# Substitutions in a minibinder against a Synechococcales N-acetyltransferase

The binder covered an exposed strand edge of an N-acetyltransferase from Synechococcales, together with the helices on either side. All structures and outcomes were computed, so statements about binding reflect how predicted interfaces were rated, not measurements.

Target sequence: MSAELRSYYHGRWLFWLPAWPRLTLQRWLEGHGLPVGQLQQLLDENCFWARGRCAADLLRCLCGSDVVVSIWRNEQLVAIGRASSDGIYRAVLWDVVVSKDQQGKGAGRTVVERLLAAPLVHRAERIYAMTTQQQGFYERLGFRCETRQRLMLLER

Starting binder, 68 residues: DKEYIQVFRPRIREDPDDGTPLLEITMEFDDGNGNYSVLRQVADAEDDDAIVAALDRLYDRFKEAIRR

Modelled complex:
């Protein structure tokens, strides 16, 4: 656990607690609510940017998210999305993915609408999403293509 | 054919009495048939056993919700 995170101003460390149970939540999600193998399969089969992500990193990613929305049908994970937000100015939607057999049936819209309705996301001044070929989908939800700001990428 | 939406919202907040960091876990369950629940538990954010117990309580209530 980082000493900086624990020593950050009394009563003001809110964004991530290193004692947040990364292993405990991983085990709980895997056993009870979100089998990581189904999440891995959903991502591997349906998006190029998220293939090959290991189970531990996925669960850590979910633990670092301010809201996670999942849709289940007959005990199968069929859609997911997550968001991060500072609760005031900026939020970003991440990893909005719908299984192929559920695409075009409203699941993606449902995921995004529930993410947007989450309190910390709803309060943000601007909400961003990145997409390769789904611009029309996001435009129908009220997003617009931002043309004055450029997305800058650093790869490691 | 059971379908449901699960929304998971973890949040760190402060105990107003003594500043203890608290993990507040909110889970929404919505089956689209009028069966909507908001389940919430709070645990000391630095106490793994308390966090596990809170998650287990949420899961038990979630299982009750999907059986209705």
């Amino acid at each position: 656990m980082s000493a900086e995170l624990r020593s950050y101003y009394h009563g003001r460390w809110l964004f991530w607690l290193p004692a947040w149970p990364r292993l405990t939540l991983q085990r709980w999600l895997e056993g009870h609510g979100l089998p990581v193998g189904q999440l891995q399969q959903l991502l591997d089969e349906n998006c190029f940017w998220a293939r090959g992500r290991c189970a531990a990193d996925l669960l850590r990613c979910l633990c670092g998210s301010d809201v996670v929305v999942s849709i289940w049908r007959n005990e199968q994970l069929v859609a997911i999305g997550r968001a991060s937000s500072d609760g005031i100015y900026r939020a970003v939607l991440w990893d909005v993915v719908v299984s192929k057999d559920q695409q075009g049936k409203g699941a993606g819209r449902t995921v995004v609408e529930r993410l947007l309705a989450a309190p910390l996301v709803h309060r943000a001044e601007r909400i961003y999403a990145m997409t390769t070929q789904q611009q029309g989908f996001y435009e129908r939800l009220g997003f617009r293509c931002e043309t004055r700001q450029r997305l800058m990428l650093l790869e490691r | 054919d059971k379908e449901y939406i699960q929304v998971f919202r973890p949040r760190i907040r402060e105990d107003p009495d003594d500043g203890t960091p608290l993990l507040e876990i909110t889970m929404e369950f919505d089956d689209g048939n009028g069966n909507y629940s908001v389940l919430r538990q709070v645990a000391d954010a630095e106490d793994d056993d308390a966090i596990v117990a809170a998650l287990d309580r949420l899961y038990d209530r979630f299982k009750e919700a999907i059986r209705r």

The binder's first strand paired with the target's V68, S70 and W72. Its second strand offered acidic side chains to the target's R114, and its helix lay against the target's P21, L25, W28 and H32. Each trial was compared with the template, the best design up to that point.

## Trial 1: M to R at position 27, E to D at position 28, L to M at position 55

The binder's M27 had no steady contact, E28 formed a salt bridge with the target's R114, and L55 packed against the target's L25 and W28. Together, the substitutions were expected to reduce affinity and were dropped. No reliable pose emerged. A shortened acid or altered helix packing could have contributed, but neither was isolated.

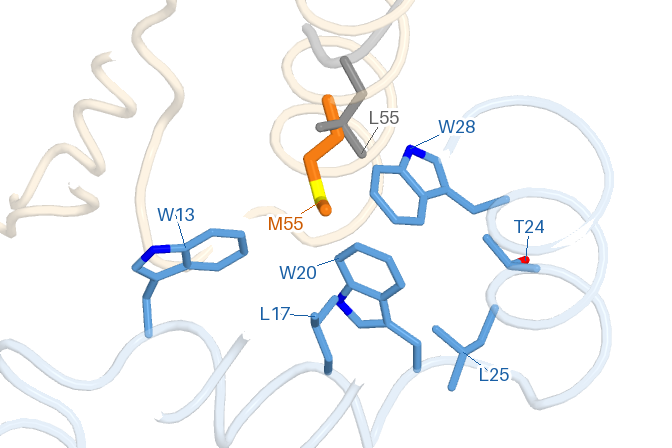
L to M at position 55 near the target's L25 and W28, with the old side chain gray, the new one orange and target residues blue. Dashes in these pictures mark polar contacts in a single prediction; some don't hold up in repeat predictions, and the text doesn't count them.

## Trial 2: Q to L at position 6, P to W at position 21, L to Y at position 23

The binder's Q6 hydrogen-bonded to the target's S70 through both backbone and side chain. Binder P21 had no lasting contact, and L23 grazed the target's P21. This set was expected to enhance affinity and became the template.

L6 kept the backbone bond. W21 reached the target's R12, W13 and L17, while Y23 and the unchanged I12 packed against the target's P21. Aromatic rings covering this largely nonpolar patch plausibly helped, although the credit was shared.

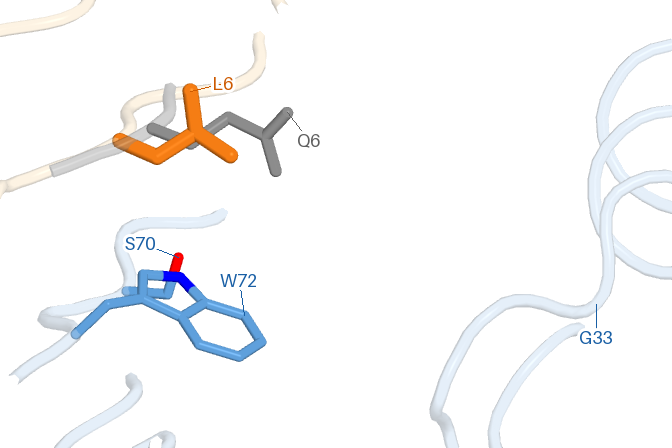
Q to L at position 6, with the target's G33, S70 and W72.

## Trial 3: P to R at position 10, R to T at position 11, I to F at position 12, W to L at position 21

In the binder, P10 brushed the target's S65 and D66, R11 sat near the target's like-charged R123, and I12 and W21 made the contacts just described. The combination was expected to reduce affinity, so the template stayed.

R10 gained a backbone bond and salt bridge with the target's D66, and T11 removed the close positive charge. However, F12 lost steady contact, and L21 traded tryptophan's partners for the target's Y9. Lost packing may have outweighed the polar gains.

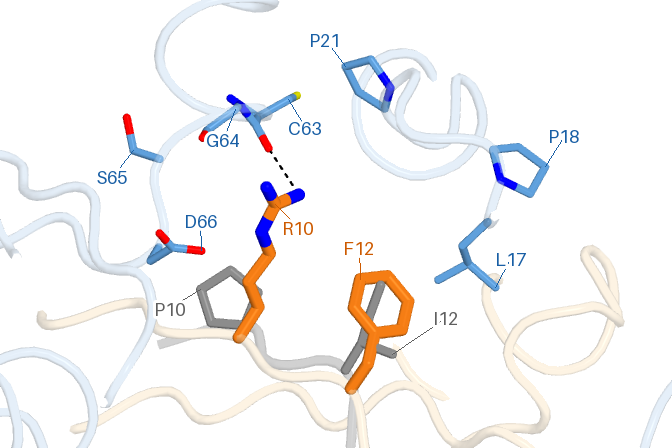
P to R at position 10 and I to F at position 12, with the target's P21, C63 and D66.

## Trial 4: I to V at position 5

The binder's I5 rested on the target's T110. Valine was expected to reduce affinity and was not kept. It touched the target's R114 instead, and binder W21 lost the target's W13. Isoleucine's extra carbon probably fitted better against the helix carrying T110.

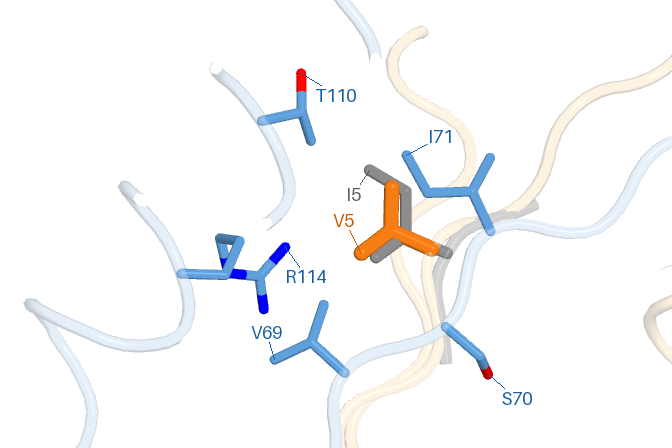
I to V at position 5, with the target's I71, T110 and R114.

## Trial 5: D to N at position 1, E to W at position 3, I to M at position 12

The binder's D1 hydrogen-bonded to the target's N74, E3 met the target's I71 and formed a salt bridge with R73, and I12 touched the target's P21. Expected affinity was about the same, and the template stood.

N1 made only glancing contact. W3 lay against the target's I71, R73 and Q102, and M12 against its L17 and P21. Added packing may have offset the lost polar bonds.

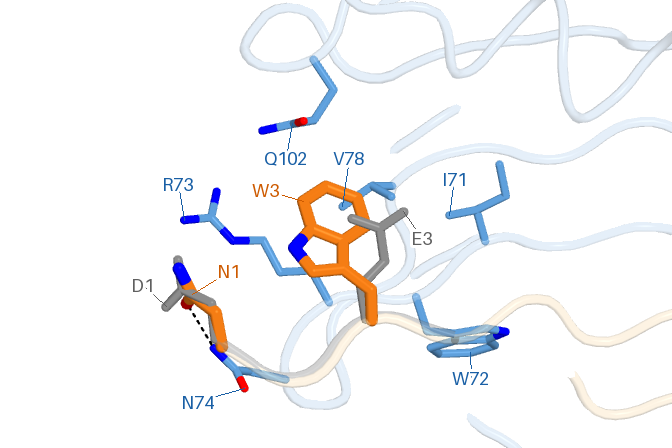
E to W at position 3 and D to N at position 1, with the target's I71, R73, N74 and Q102.

## Trial 6: Y to D at position 36

Y36, on the binder's third strand, only skimmed the target's R114. Aspartate was expected to reduce affinity greatly and was discarded. The complex had no dependable pose, which so light a contact did not explain. Tyrosine may have supported the binder's own sheet, where aspartate is generally unfavorable.

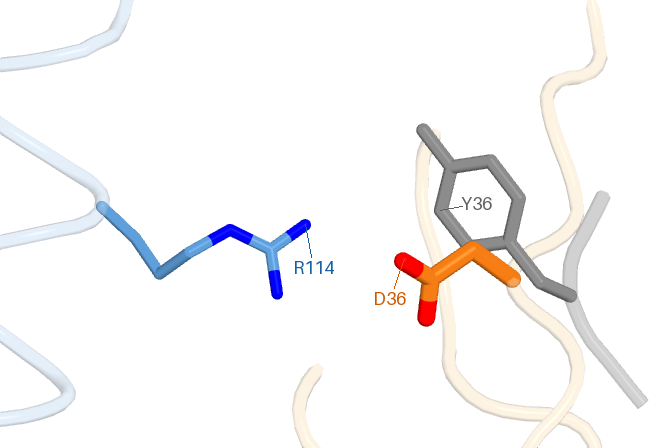
Y to D at position 36, overlaid on the template's pose beside the target's R114.

## Trial 7: P to Q at position 10

The binder's P10 lay lightly against the target's S65 and D66. Glutamine was expected to enhance affinity and entered the template.

Q10 formed a backbone hydrogen bond with the target's D66, bonded to the backbone of its C63 and S65, and packed on its R22. Binder R9 also gained the target's A118. Proline lacks a backbone NH, so replacing it probably extended the strand pairing, with the amide side chain securing the end. Arginine had made the D66 backbone bond in trial 3, but alongside other substitutions.

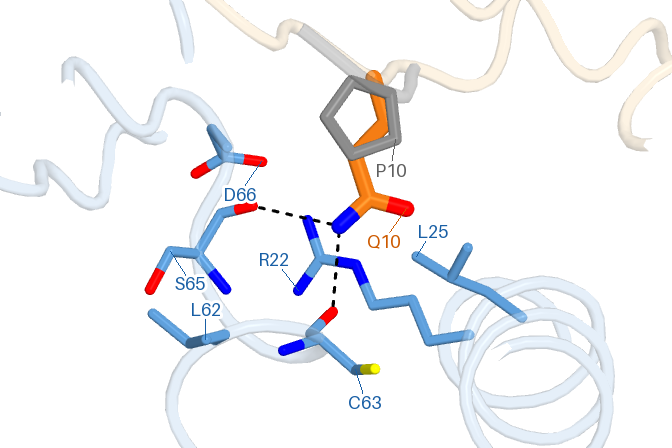
P to Q at position 10, with the target's R22, C63, S65 and D66.

## Trial 8: R to T at position 9, E to N at position 46, D to E at position 48

The binder's R9 packed on the target's V67, A118 and P119, while E46 had no regular partner. Binder D48 hydrogen-bonded to the target's T24 and paired with its R27. These substitutions were expected to leave affinity roughly unchanged and were not adopted.

T9 retained only V67, N46 stayed clear of the target, and E48 kept the salt bridge while packing on T24. Arginine's longer reach seemed dispensable in this combination.

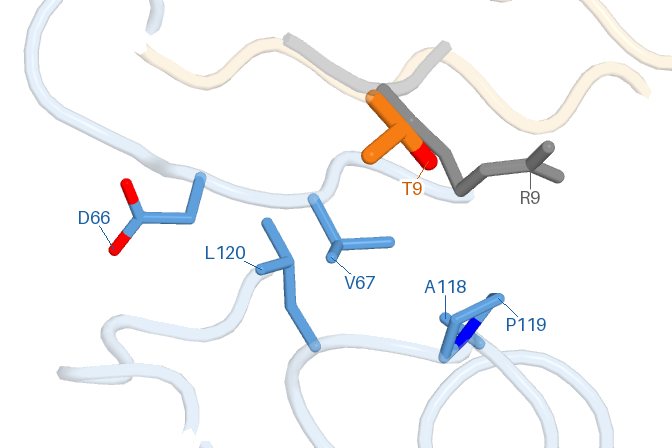
R to T at position 9, with the target's V67, A118 and P119.

## Trial 9: D to I at position 56

D56, in the binder's helix, hydrogen-bonded to the target's W28. The substitution was expected to reduce affinity, and aspartate was retained.

I56 packed on W28 but could not accept a hydrogen bond. Binder R9, I12 and D48 also lost contacts with the target's A118, P21 and T24, respectively. The original bond may have helped position the helix.

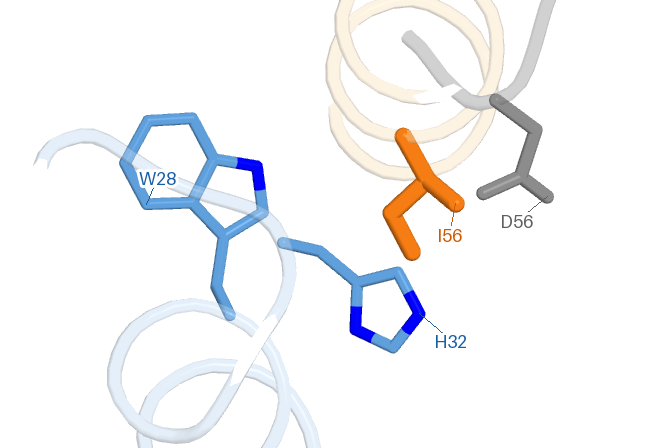
D to I at position 56, with the target's W28 and H32.

## Trial 10: L to K at position 6, V to I at position 7, R to E at position 9, D to E at position 56

The binder's L6 paired with the target's S70 and touched its W72, and V7 rested on its V69 and R114. Binder R9 and D56 held the contacts described above. A large reduction in affinity was expected, and the set was rejected.

K6 and I7 kept their partners, with K6 adding a bond to the target's G33 backbone. E9 touched only the target's V67, and E56 lost its W28. Binder I5, Q10 and I51 also lost packing, suggesting a widespread loosening that no single substitution could be blamed for.

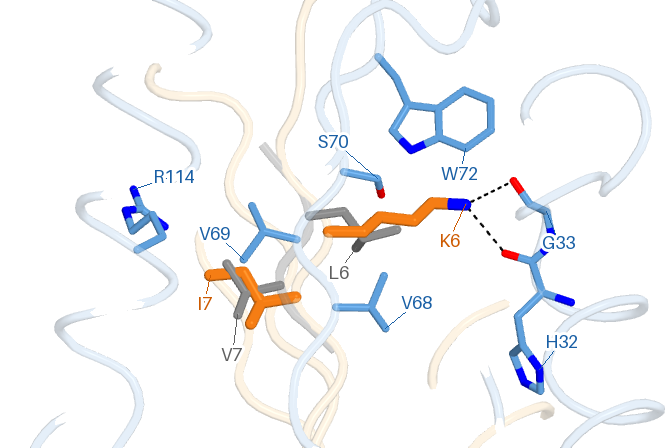
L to K at position 6 and V to I at position 7, with the target's G33, V69, W72 and R114.

## Trial 11: D to Q at position 1

The binder's D1 now had a salt bridge to the target's R73 and a hydrogen bond to its N74. Little change in affinity was expected from glutamine, which was not carried forward. Q1 merely leaned on N74, so these polar bonds at the chain end probably contributed little.

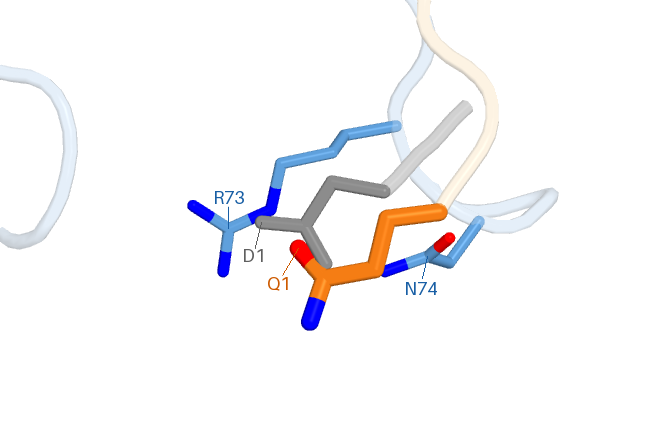
D to Q at position 1, with the target's R73 and N74.

## Trial 12: Y to S at position 23

The binder's Y23 packed against the target's P21. Serine was expected to reduce affinity sharply, so tyrosine stayed. The variant could not be placed with confidence. Leucine had supported a pose in the starting design, suggesting that this position needed nonpolar bulk, for the interface or the fold.

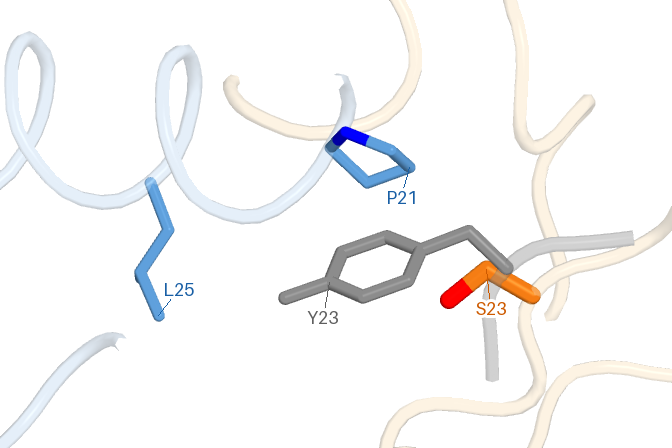
Y to S at position 23, overlaid on the template's pose with the target's P21 and L25.

## Trial 13: D to T at position 1, K to N at position 2, Q to M at position 10, D to E at position 30

The binder's D1 engaged the target's R73 and N74, and K2 bonded to N74 through its backbone. Binder Q10 held the target's R22, C63, S65 and D66, and D30 paired with its R114. The variant was expected to reduce affinity substantially and was set aside.

T1 only packed on R73, while N2 and E30 preserved the earlier bonds. M10 kept the D66 backbone bond but lost glutamine's other contacts. It touched the target's L25, which binder F8 lost, and I5 left the target's T110. Methionine may have disturbed the strand, though it was not tested alone.

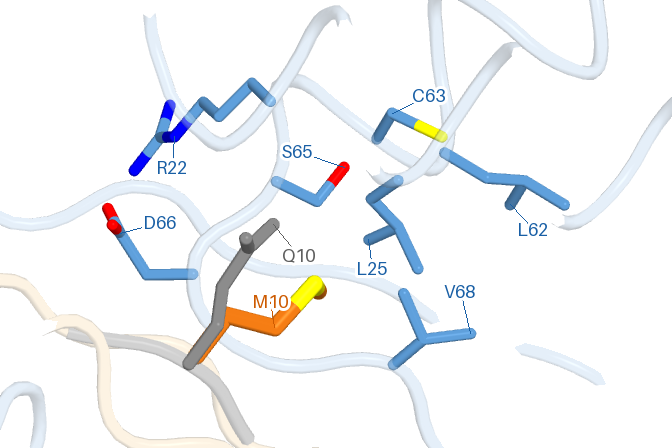
Q to M at position 10, with the target's R22, L25, C63, S65 and D66.

## Trial 14: K to R at position 2, I to T at position 12, E to I at position 14, D to E at position 48

The binder's K2 bonded to the target's N74, I12 packed on its P21, and D48 engaged its T24 and R27. Binder E14 had no consistent contact. This group was expected to enhance affinity and became the template.

R2 kept the backbone bonds, T12 only grazed P21, I14 had no steady partner, and E48 retained just the salt bridge. These contacts did not explain the gain. Threonine and isoleucine both favor strands and may have steadied the binder.

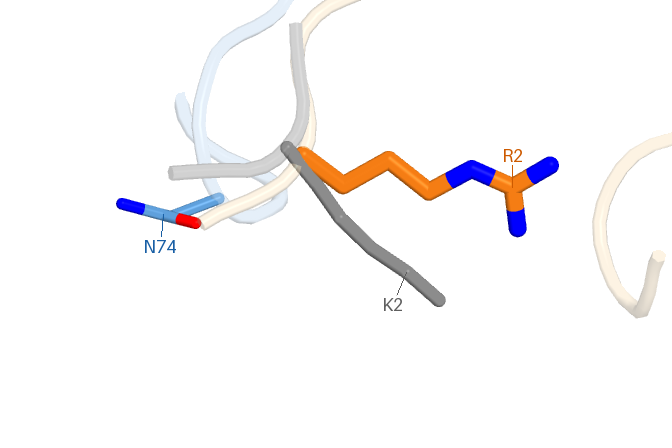
K to R at position 2, with the target's N74.

## Trial 15: E to N at position 46

E46, in a binder loop, had no stable target contact. Asparagine was expected to make essentially no difference to affinity, and the template was kept. N46 likewise found no partner, consistent with a position outside the interface.

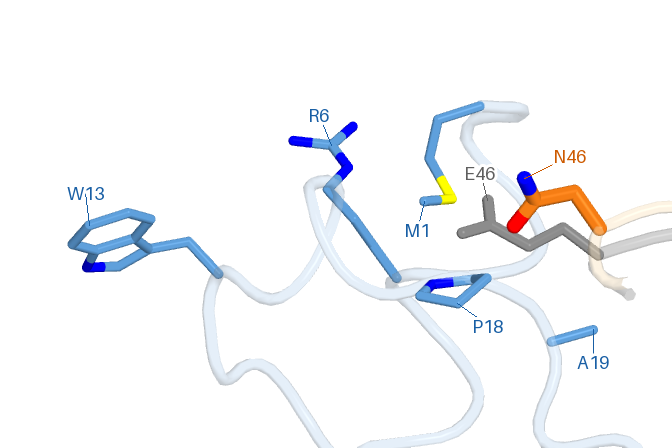
E to N at position 46, with the target's R6, W13, P18 and A19.

## Trial 16: R to Q at position 2, I to Q at position 5, A to S at position 45, D to L at position 56

The binder's R2 bonded to the target's N74, I5 packed on its T110, A45 brushed its W20 and P21, and D56 bonded to its W28. Expected affinity fell steeply, and nothing was carried forward.

No trustworthy pose was obtained. Positions 5 and 56 had each proved sensitive alone, making them plausible but unconfirmed causes.

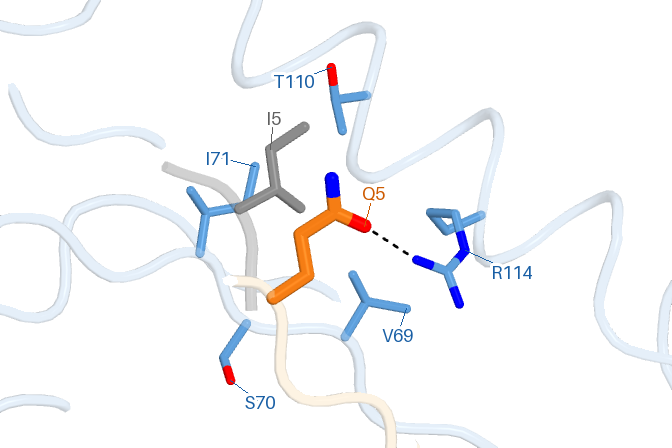
I to Q at position 5, with the target's V69, I71, T110 and R114.

## Trial 17: Y to L at position 4, L to K at position 6, V to L at position 7, E to Y at position 28

The binder's Y4 paired with and packed on the target's W72 and bonded to its E75. Binder L6 engaged the target's S70 and W72, V7 its V69 and R114, and E28 its R114. The substitutions were expected to reduce affinity severely and were discarded.

The binder's placement became uncertain. Reshaping the pairing strand while removing a salt-bridging acid may have disrupted too much at once.

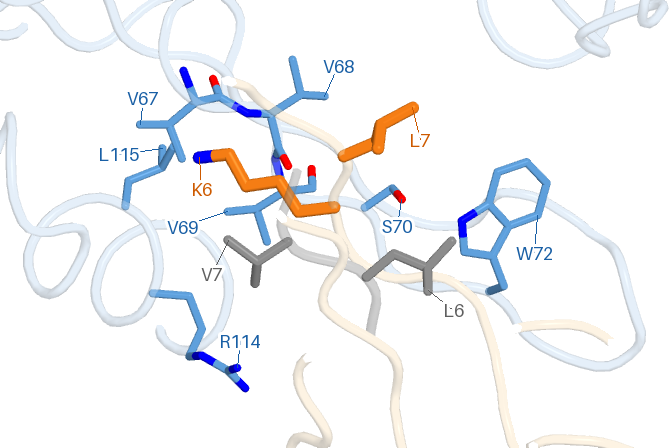
L to K at position 6 and V to L at position 7, overlaid on the template's pose with the target's V69, S70, W72 and R114.

## Trial 18: F to E at position 8

The binder's F8 packed on the target's L25 and shared backbone hydrogen bonding with its V68. Glutamate was expected to reduce affinity greatly and was rejected.

E8 kept the backbone pairing but lost L25, and the pose shifted. Binder D1, Q10 and W21 lost contacts with the target's N74, R22 and L17, respectively. A charge in this nonpolar site was probably too costly for strand pairing to overcome.

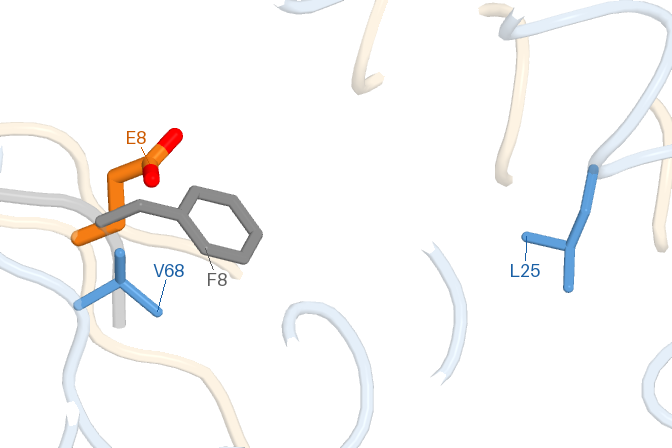
F to E at position 8, with the target's L25 and V68.

## The final design

The best design came from trial 14 and also carried the substitutions of trials 2 and 7. Its predicted interface was confident, and it was expected to enhance affinity greatly over the start.

Final binder: DREYILVFRQRTRIDPDDGTWLYEITMEFDDGNGNYSVLRQVADAEDEDAIVAALDRLYDRFKEAIRR

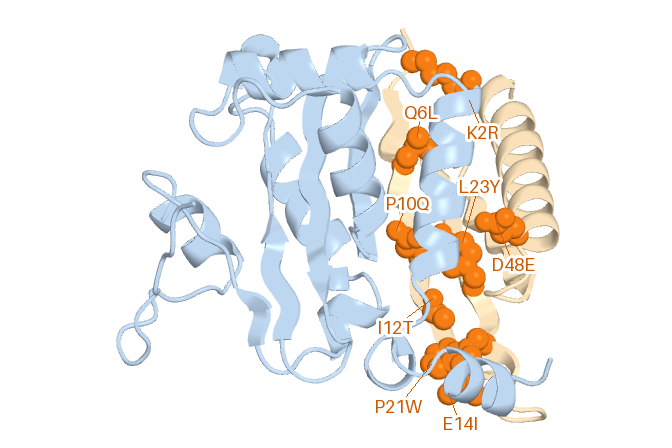
The final complex, with the target pale blue, the binder pale orange and side chains that differ from the start as orange spheres.

## What this target wants from a binder

The predictions favored a strand pairing with the target's edge from N74 to D66 through binder positions 2, 4, 6, 8 and 10. Single substitutions supported isoleucine at 5 against the target's T110, phenylalanine at 8 against its L25, and glutamine at 10 beside its C63 and S65. They also supported tyrosine at binder positions 23 and 36, and aspartate at 56 for the target's W28.

With less direct evidence, the predictions favored tryptophan at binder position 21 near the target's L17, nonpolar helix residues at 51, 55 and 59, and acids at 28, 30 and 48 facing the target's R114 and R27. Binder positions 1 and 46 tolerated change. The predictions argued against proline at 10, acids at 8 or 36, smaller side chains at 5 or 23, and trading the hydrogen bond at 56 for nonpolar packing.